User: Which surface of the chaperone modulatory protein CbpM does this 81-residue minibinder cover?

Target: MANITVTFTITEFCLHTGVTEEELNEIVGLGVIEPYEDDNANWQFDDRAASVVQRALRLREELALDWPGIAVALTLLEENSRLREENRQLLLRLSRFISHP

Starting binder: SKAAFRNQIRIAIDLVRKIGLSQKVVRLIWQLYDAIGDEAEIERIIRRVEREIAKEVDPDSAEGKSLQKALNSLRRLARRM

The predicted pose of the binder on its target:
């Protein structure tokens, strides 16, 4: 009941995103996305995984990277976003500390 | 399957080379081809690979995290052989 999220089988996911099954195996193996497993150990993918792959495909087009390059690029972008947010939070905390003796 | 595991070895090597780690790391990962079917040996090799990567890359960096994800995939596939 709580898990009403649309999921895709391998075939549905490939049709939806435009990647081949070979590419999908590589994308999963690089850790770009993590599939869920059903009761038969078959891969299932959700909309979030589809969004990540679509972003990855845009990076491929824009940067002419191979899949290992895209995997590192996505990890760098995620880390950059996390660090920017942590920096913002630390600066806010430091500001309150300095103004609150 | 063994075929999936062999493909994951290639994926891991491709990533190591993309990041620019030493050939020592590549050669260690190559030893996994000879360890197929021996889960304990596979785990021993993966642990050594992790230690050697940590000498060349900060494990908390984007590169280190990407490498760890690929090694985790190797472990998952090893358990399913």
């Amino acid at each position: 009941m709580a898990n009403i999220t649309v999921t895709f089988t391998i075939t549905e996911f490939c049709l939806h995103t435009g990647v081949t099954e070979e590419e999908l195996n590589e994308i999963v193996g690089l850790g770009v996305i993590e599939p869920y497993e059903d009761d038969n150990a078959n891969w299932q993918f959700d909309d979030r995984a589809a969004s990540v792959v679509q972003r990855a495909l845009r990076l491929r087009e824009e940067l002419a990277l191979d899949w290992p390059g895209i995997a590192v690029a996505l990890t760098l972008l995620e880390e950059n976003s996390r660090l920017r947010e942590e920096n913002r939070q630390l600066l806010l905390r430091l500001s309150r500390f300095i103004s609150h003796p | 399957s063994k075929a999936a595991f062999r493909n994951q070895i290639r994926i891991a090597i491709d990533l190591v080379r993309k990041i620019g780690l030493s050939q020592k790391v590549v050669r260690l990962i190559w030893q996994l081809y000879d360890a197929i079917g021996d889960e304990a040996e596979i785990e021993r090799i993966i642990r050594r690979v992790e230690r050697e990567i940590a000498k060349e890359v900060d494990p908390d960096s984007a590169e280190g995290k990407s490498l760890q994800k690929a090694l985790n995939s190797l472990r998952r596939l090893a358990r399913r052989m």

Advisor: The binder's first and fourth helices cover two largely helical stretches of CbpM, one around Glu26, Gly29 and Leu30, the other from Pro68 to Leu76. Much of this surface is nonpolar, with acidic residues such as Glu37 and Asp66 also in reach. Every structure and binding verdict here comes from computation, not experiment. Each variant is compared with the template, meaning the best design so far.

User: What does the binder replacement I11V do?

Advisor: The modelled interaction gets much weaker. Ile11, in the first helix, rests against target Glu26, Gly29 and Leu30, while the valine variant cannot be placed reliably. The shorter side chain may fill that space less well.

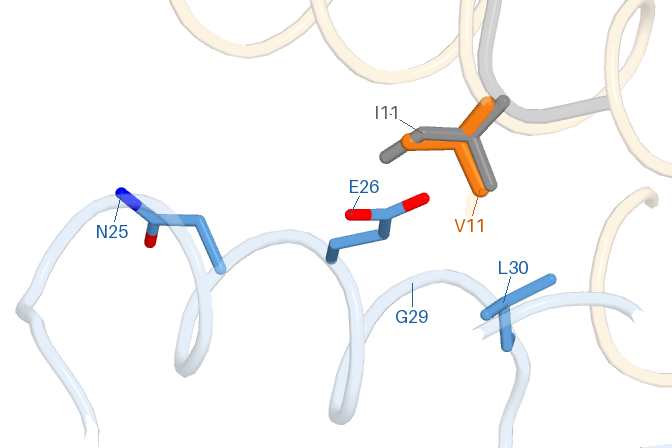
I11V beside target Asn25, Glu26, Gly29 and Leu30, with the old side chain gray, the new one orange and target residues blue. Each close-up shows one of several predicted models, with close polar atoms joined by dashes; some don't hold up in repeat predictions, and the text doesn't count them.

User: And I11S?

Advisor: Predicted binding is far weaker, with no dependable pose. Serine probably reaches little of the surface that isoleucine covers.

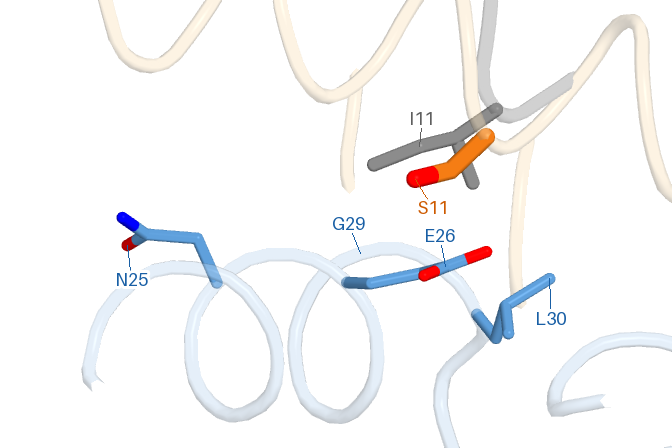
I11S beside target Asn25, Glu26, Gly29 and Leu30.

User: What about I11E with L15V?

Advisor: The pair greatly weakens the modelled interaction and leaves the binder's placement uncertain. In the template, binder Leu15 touches target Leu30 and Pro68. Valine might lose that packing, and glutamate might repel target Glu26, but their effects cannot be separated.

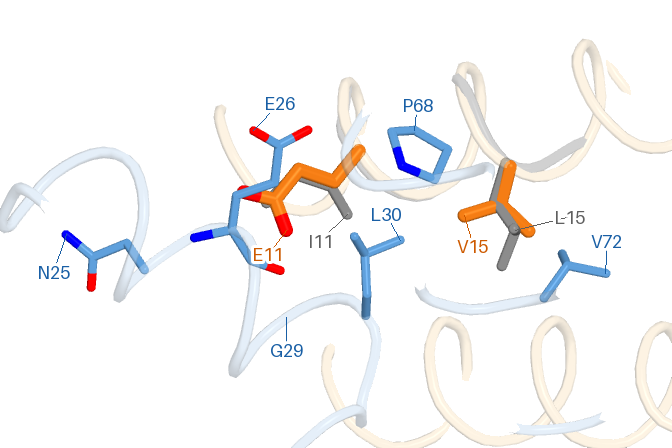
I11E and L15V laid onto the template's pose, with target Asn25, Glu26, Gly29, Leu30, Pro68 and Val72.

User: How do Q8L and R80Y fare together?

Advisor: Much weaker binding is predicted, without a trustworthy arrangement. Binder Gln8 hydrogen-bonds to the backbone of target Gly29, and Arg80, in the fourth helix, forms a salt bridge with target Glu37. Leucine lacks the amide and tyrosine the charge, so either loss could matter.

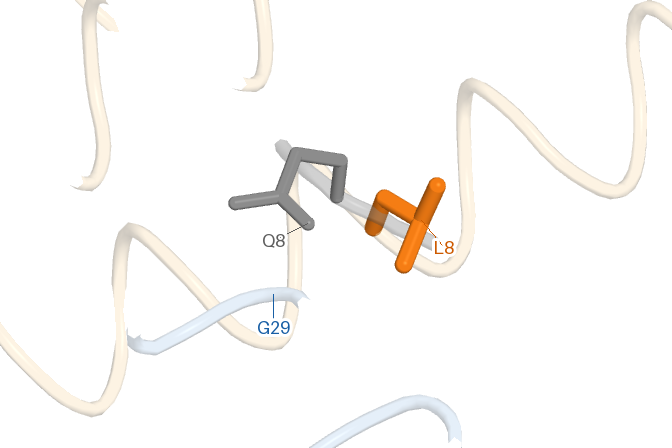
Q8L laid onto the template's pose beside target Gly29.

User: What happens with A70Y?

Advisor: The modelled interaction weakens sharply, and no clear pose emerges. Ala70, in the fourth helix, only grazes target Gly29. A tyrosine ring may be too large for the gap.

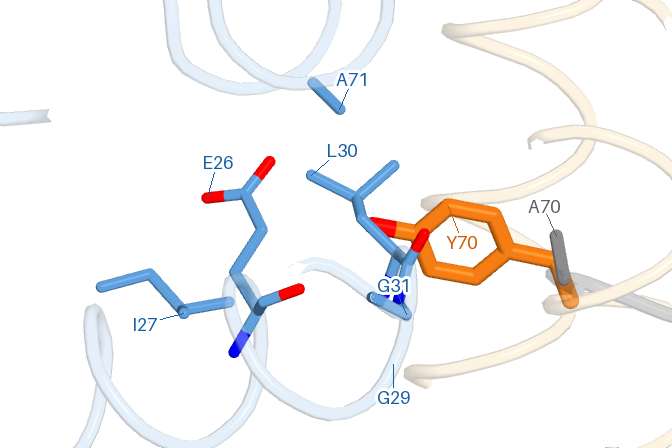
A70Y laid onto the template's pose, with target Glu26, Ile27, Gly29, Leu30, Gly31 and Ala71.

User: And A70V with S73R?

Advisor: The modelled interaction gets stronger, and this variant becomes the template. Binder Val70 now nestles against target Leu30. Arg73 gives up serine's hydrogen bond to the backbone of target Gly29 but lies along both Val28 and Gly29, and binder Arg76 gains a salt bridge with target Glu34. Fuller packing plausibly helps, though neither replacement can be credited alone.

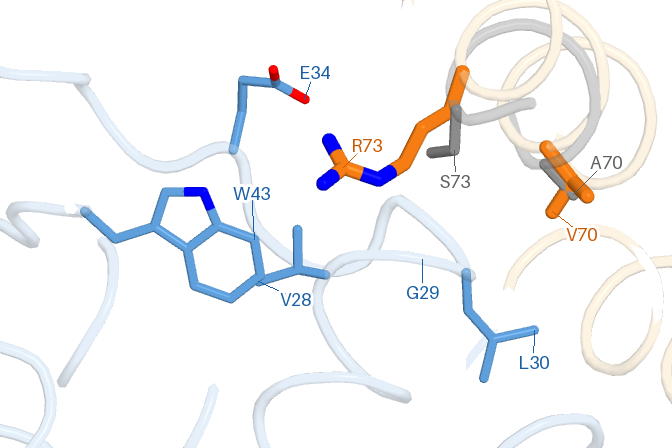
S73R and A70V with target Val28, Gly29, Leu30, Glu34 and Trp43.

User: What does K69N do?

Advisor: It makes predicted binding much weaker. Binder Lys69 leans on Gly31 in a target loop. Asparagine may be too short to do so, although the variant's pose is too uncertain to tell.

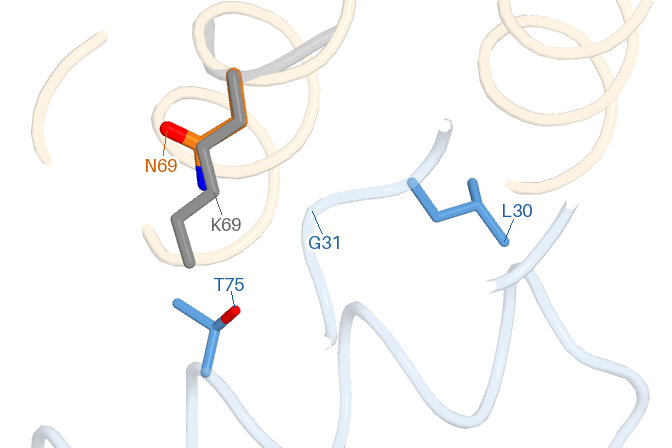
K69N with target Leu30, Gly31 and Thr75.

User: How about K18I?

Advisor: The computed interaction is far weaker, with no reliable placement. Lys18, in the first helix, lies across target Asp66, Pro68 and Gly69 and forms a salt bridge with that aspartate. Isoleucine has neither the reach nor the charge, which probably explains the loss.

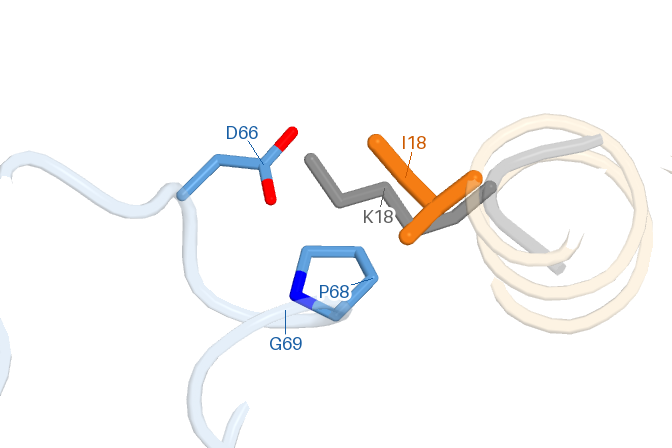
K18I with target Asp66, Pro68 and Gly69.

User: What about Q8G with R76N?

Advisor: Modelled binding becomes much weaker, and the pose is unresolved. Glycine removes the side chain that bonds to target Gly29 and may loosen the binder's helix, while asparagine cannot keep the salt bridge to target Glu34. Either could contribute.

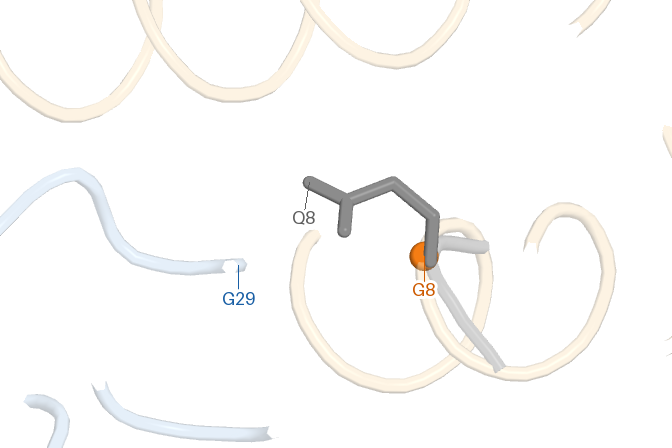
Q8G laid onto the template's pose beside target Gly29.

User: How does I11K fare?

Advisor: A much weaker interaction is predicted, with no settled pose. Although target Glu26 offers an opposite charge, lysine seems a poor substitute for isoleucine's fit against that residue, Gly29 and Leu30.

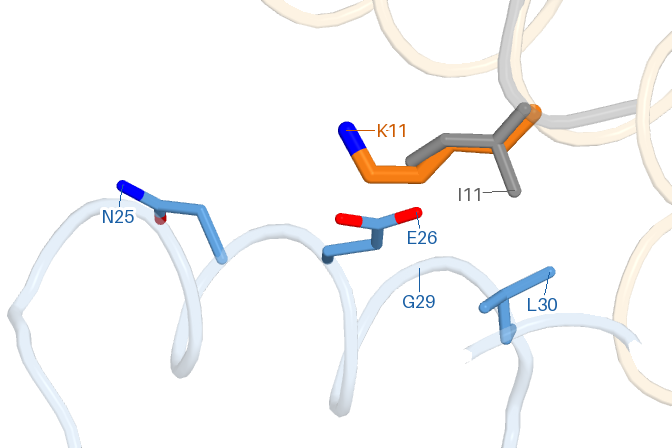
I11K with target Asn25, Glu26, Gly29 and Leu30.

User: And D14H with A62M?

Advisor: Together they weaken the modelled interaction greatly. Binder Asp14 sits near the like charge of target Glu26, so replacing it could ease repulsion. Binder Ala62 touches target Thr75 and Leu76, where methionine might fit poorly. Without a credible pose or separate variants, the cause stays open.

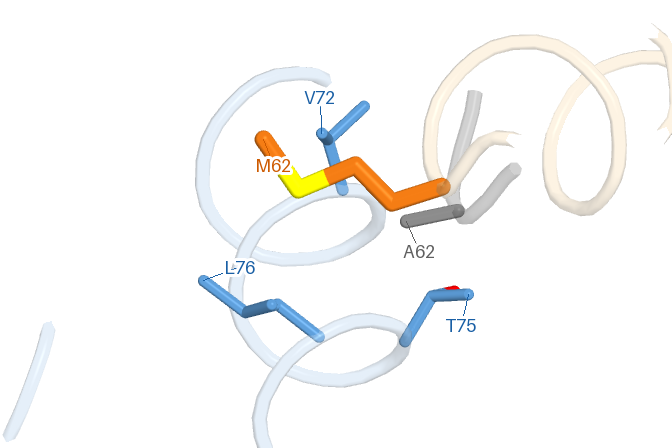
A62M with target Val72, Thr75 and Leu76.

User: What happens with E63I?

Advisor: The modelled interaction gets much stronger, making this the new template. Glu63, in the fourth helix, hardly reaches target Val72, whereas isoleucine settles against target Leu76. A nonpolar side chain likely suits this patch better than a charged one. Binder Ala62 shifts from target Thr75 and Leu76 to Glu79, binder Arg10 gains a salt bridge with target Glu26, and binder Leu15 loses touch with target Pro68.

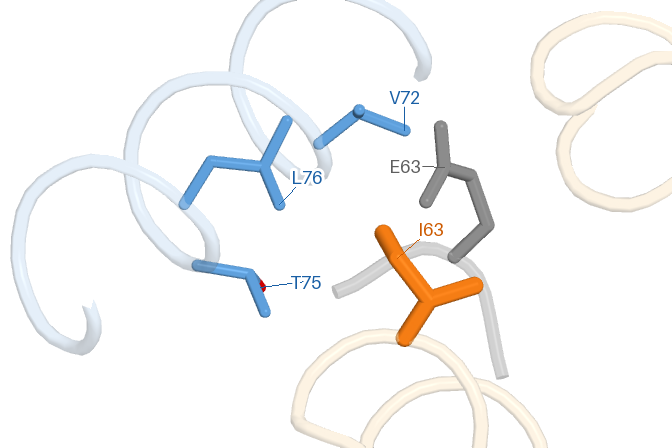
E63I with target Val72, Thr75 and Leu76.

User: What do N7T and Q8A do together?

Advisor: Predicted binding gets weaker. Binder Asn7 only brushes target Asn25, while Gln8 hydrogen-bonds to target Gly29. Neither new residue keeps a steady contact, and the bridge from binder Arg10 to target Glu26 disappears. Losing glutamine is the likelier cause, though it is not isolated.

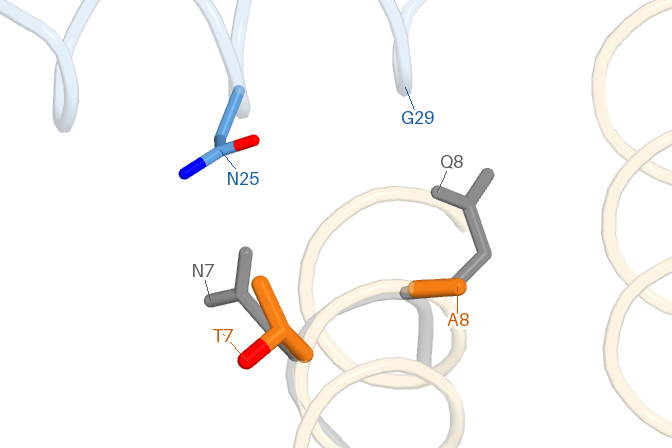
Q8A and N7T with target Asn25 and Gly29.

User: What does I11K do on this template?

Advisor: The modelled interaction is again much weaker. Lysine still touches target Glu26 and Gly29 and adds a hydrogen bond to the backbone of Asn25, but binder positions 11 and 15 both lose target Leu30. The new bond apparently cannot repay that packing.

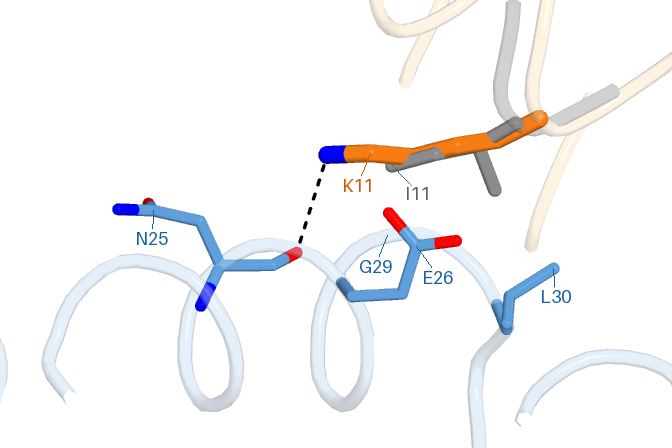
I11K with target Asn25, Glu26, Gly29 and Leu30.

User: How about A62H with R76L?

Advisor: Predicted binding is about the same, so the template stays. Binder His62 keeps alanine's contact with target Glu79, hydrogen-bonds to it and reaches Glu78. Binder Leu76 has no steady contact in place of arginine's bridge to target Glu34. Elsewhere, binder Lys18, Ile63 and Arg73 pick up target Val72, Thr75 and Trp43, respectively. Gains and losses may cancel, or each may matter little.

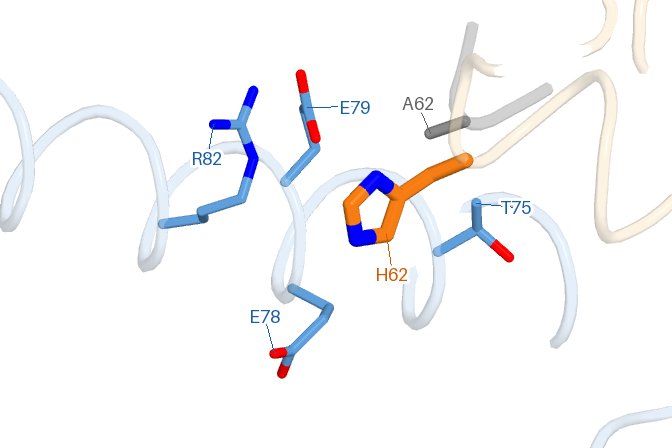
A62H with target Thr75, Glu78, Glu79 and Arg82.

User: And Q8R?

Advisor: This leaves the computed interaction far weaker and the pose in doubt. Arginine can donate hydrogen bonds, but its length and charge may prevent it from meeting the backbone of target Gly29 as glutamine does.

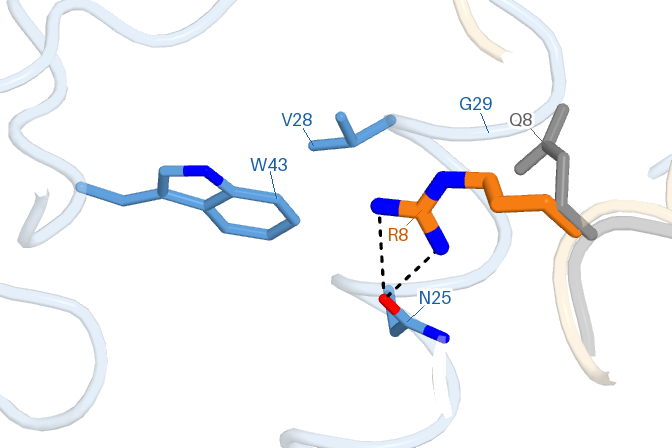
Q8R with target Asn25, Val28, Gly29 and Trp43.

User: What does S66L do?

Advisor: It strengthens the modelled interaction and joins the template. Ser66, in the fourth helix, only skims target Leu30 and Thr75. Leucine presses against target Ala71 and Thr75, probably filling space beside their methyl groups, and binder Arg73 regains contact with target Val28.

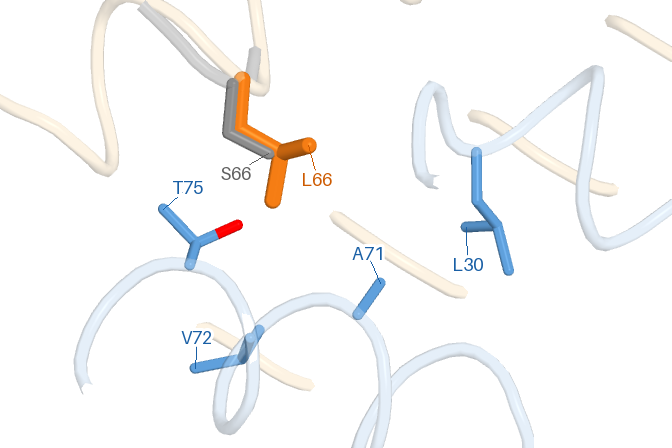
S66L with target Leu30, Ala71, Val72 and Thr75.

User: What about I11N?

Advisor: The modelled interaction is essentially unchanged, and the template keeps isoleucine. Asparagine holds on to target Leu30 but not Glu26 or Gly29. Binder Asp14 and Leu66 gain target Pro68 and Gly31, while binder Arg10, Leu15 and Arg73 lose target Glu26, Leu30 and Val28, respectively. These contacts do not readily explain the tolerance, though asparagine's similar size or the different template may help.

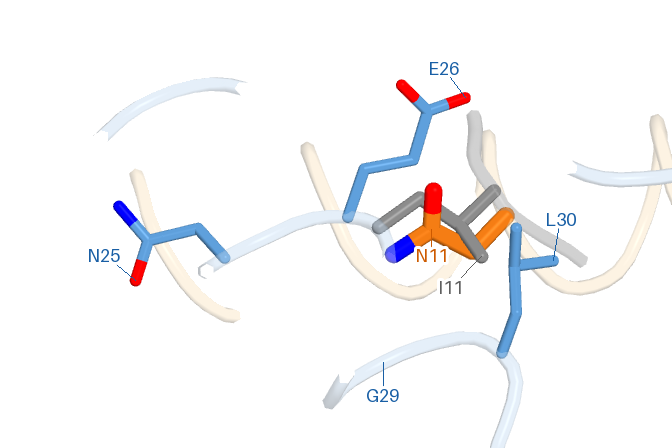
I11N with target Asn25, Glu26, Gly29 and Leu30.

User: How does L66I fare?

Advisor: Predicted binding gets much weaker. Isoleucine keeps target Thr75 but touches Val72 instead of Ala71. Binder Ala62 slides from target Glu79 back to Thr75 and Leu76, and binder Ile63 picks up target Val72. Binder Arg10 loses its bridge to target Glu26, and binder Lys18 leaves target Gly69. Branching closer to the backbone may change how the whole helix sits.

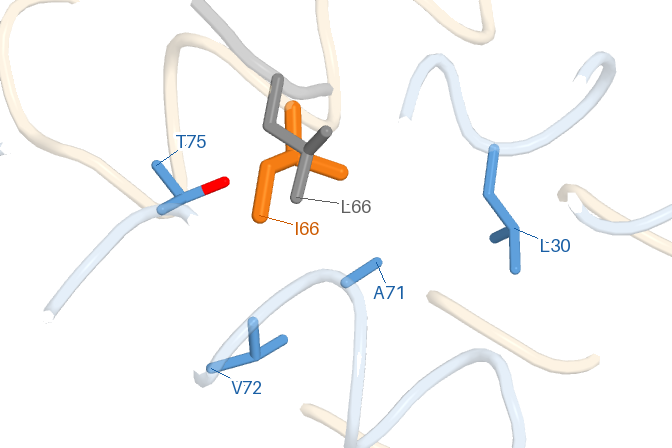
L66I with target Leu30, Ala71, Val72 and Thr75.

User: Which design is best overall?

Advisor: The one carrying E63I, S66L, A70V and S73R, which has a confidently modelled interface and much stronger predicted binding than the start.

Its sequence: SKAAFRNQIRIAIDLVRKIGLSQKVVRLIWQLYDAIGDEAEIERIIRRVEREIAKEVDPDSAIGKLLQKVLNRLRRLARRM

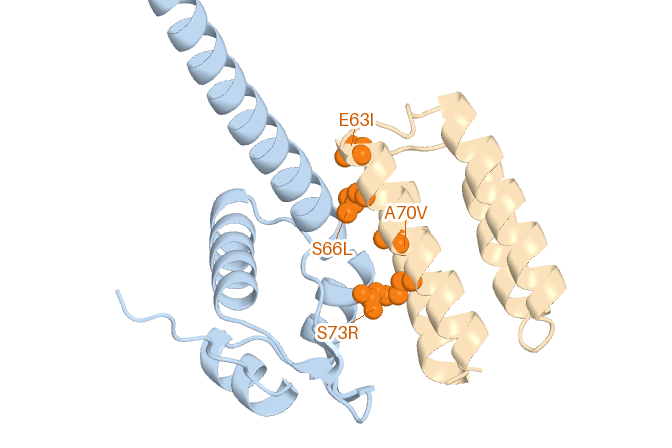
The whole final complex, with the target pale blue, the binder pale orange and side chains that differ from the start as orange spheres.

User: So what does CbpM want from a binder?

Advisor: On the fourth helix, the predictions favor well-fitted nonpolar side chains: Ile63 against target Leu76, and Leu66 against target Ala71 and Thr75. Binder Val70 and Arg73, supported only as a pair, cover target Val28 through Leu30.

On the first helix, they favor Gln8 bonding to the backbone of target Gly29, Ile11 against target Leu30 and its neighbors, and Lys18 pairing with target Asp66. Asparagine is also tolerated at position 11 in the best design. Binder Arg10, Arg76 and Arg80 meet target glutamates, but none is tested alone, and Arg76 can give way to leucine when paired with A62H.

The predictions argue against valine, serine or lysine at binder position 11, arginine at 8, isoleucine at 18, asparagine at 69 and tyrosine at 70. Shape appears to count along with chemistry, since even isoleucine in place of Leu66 is strongly disfavored.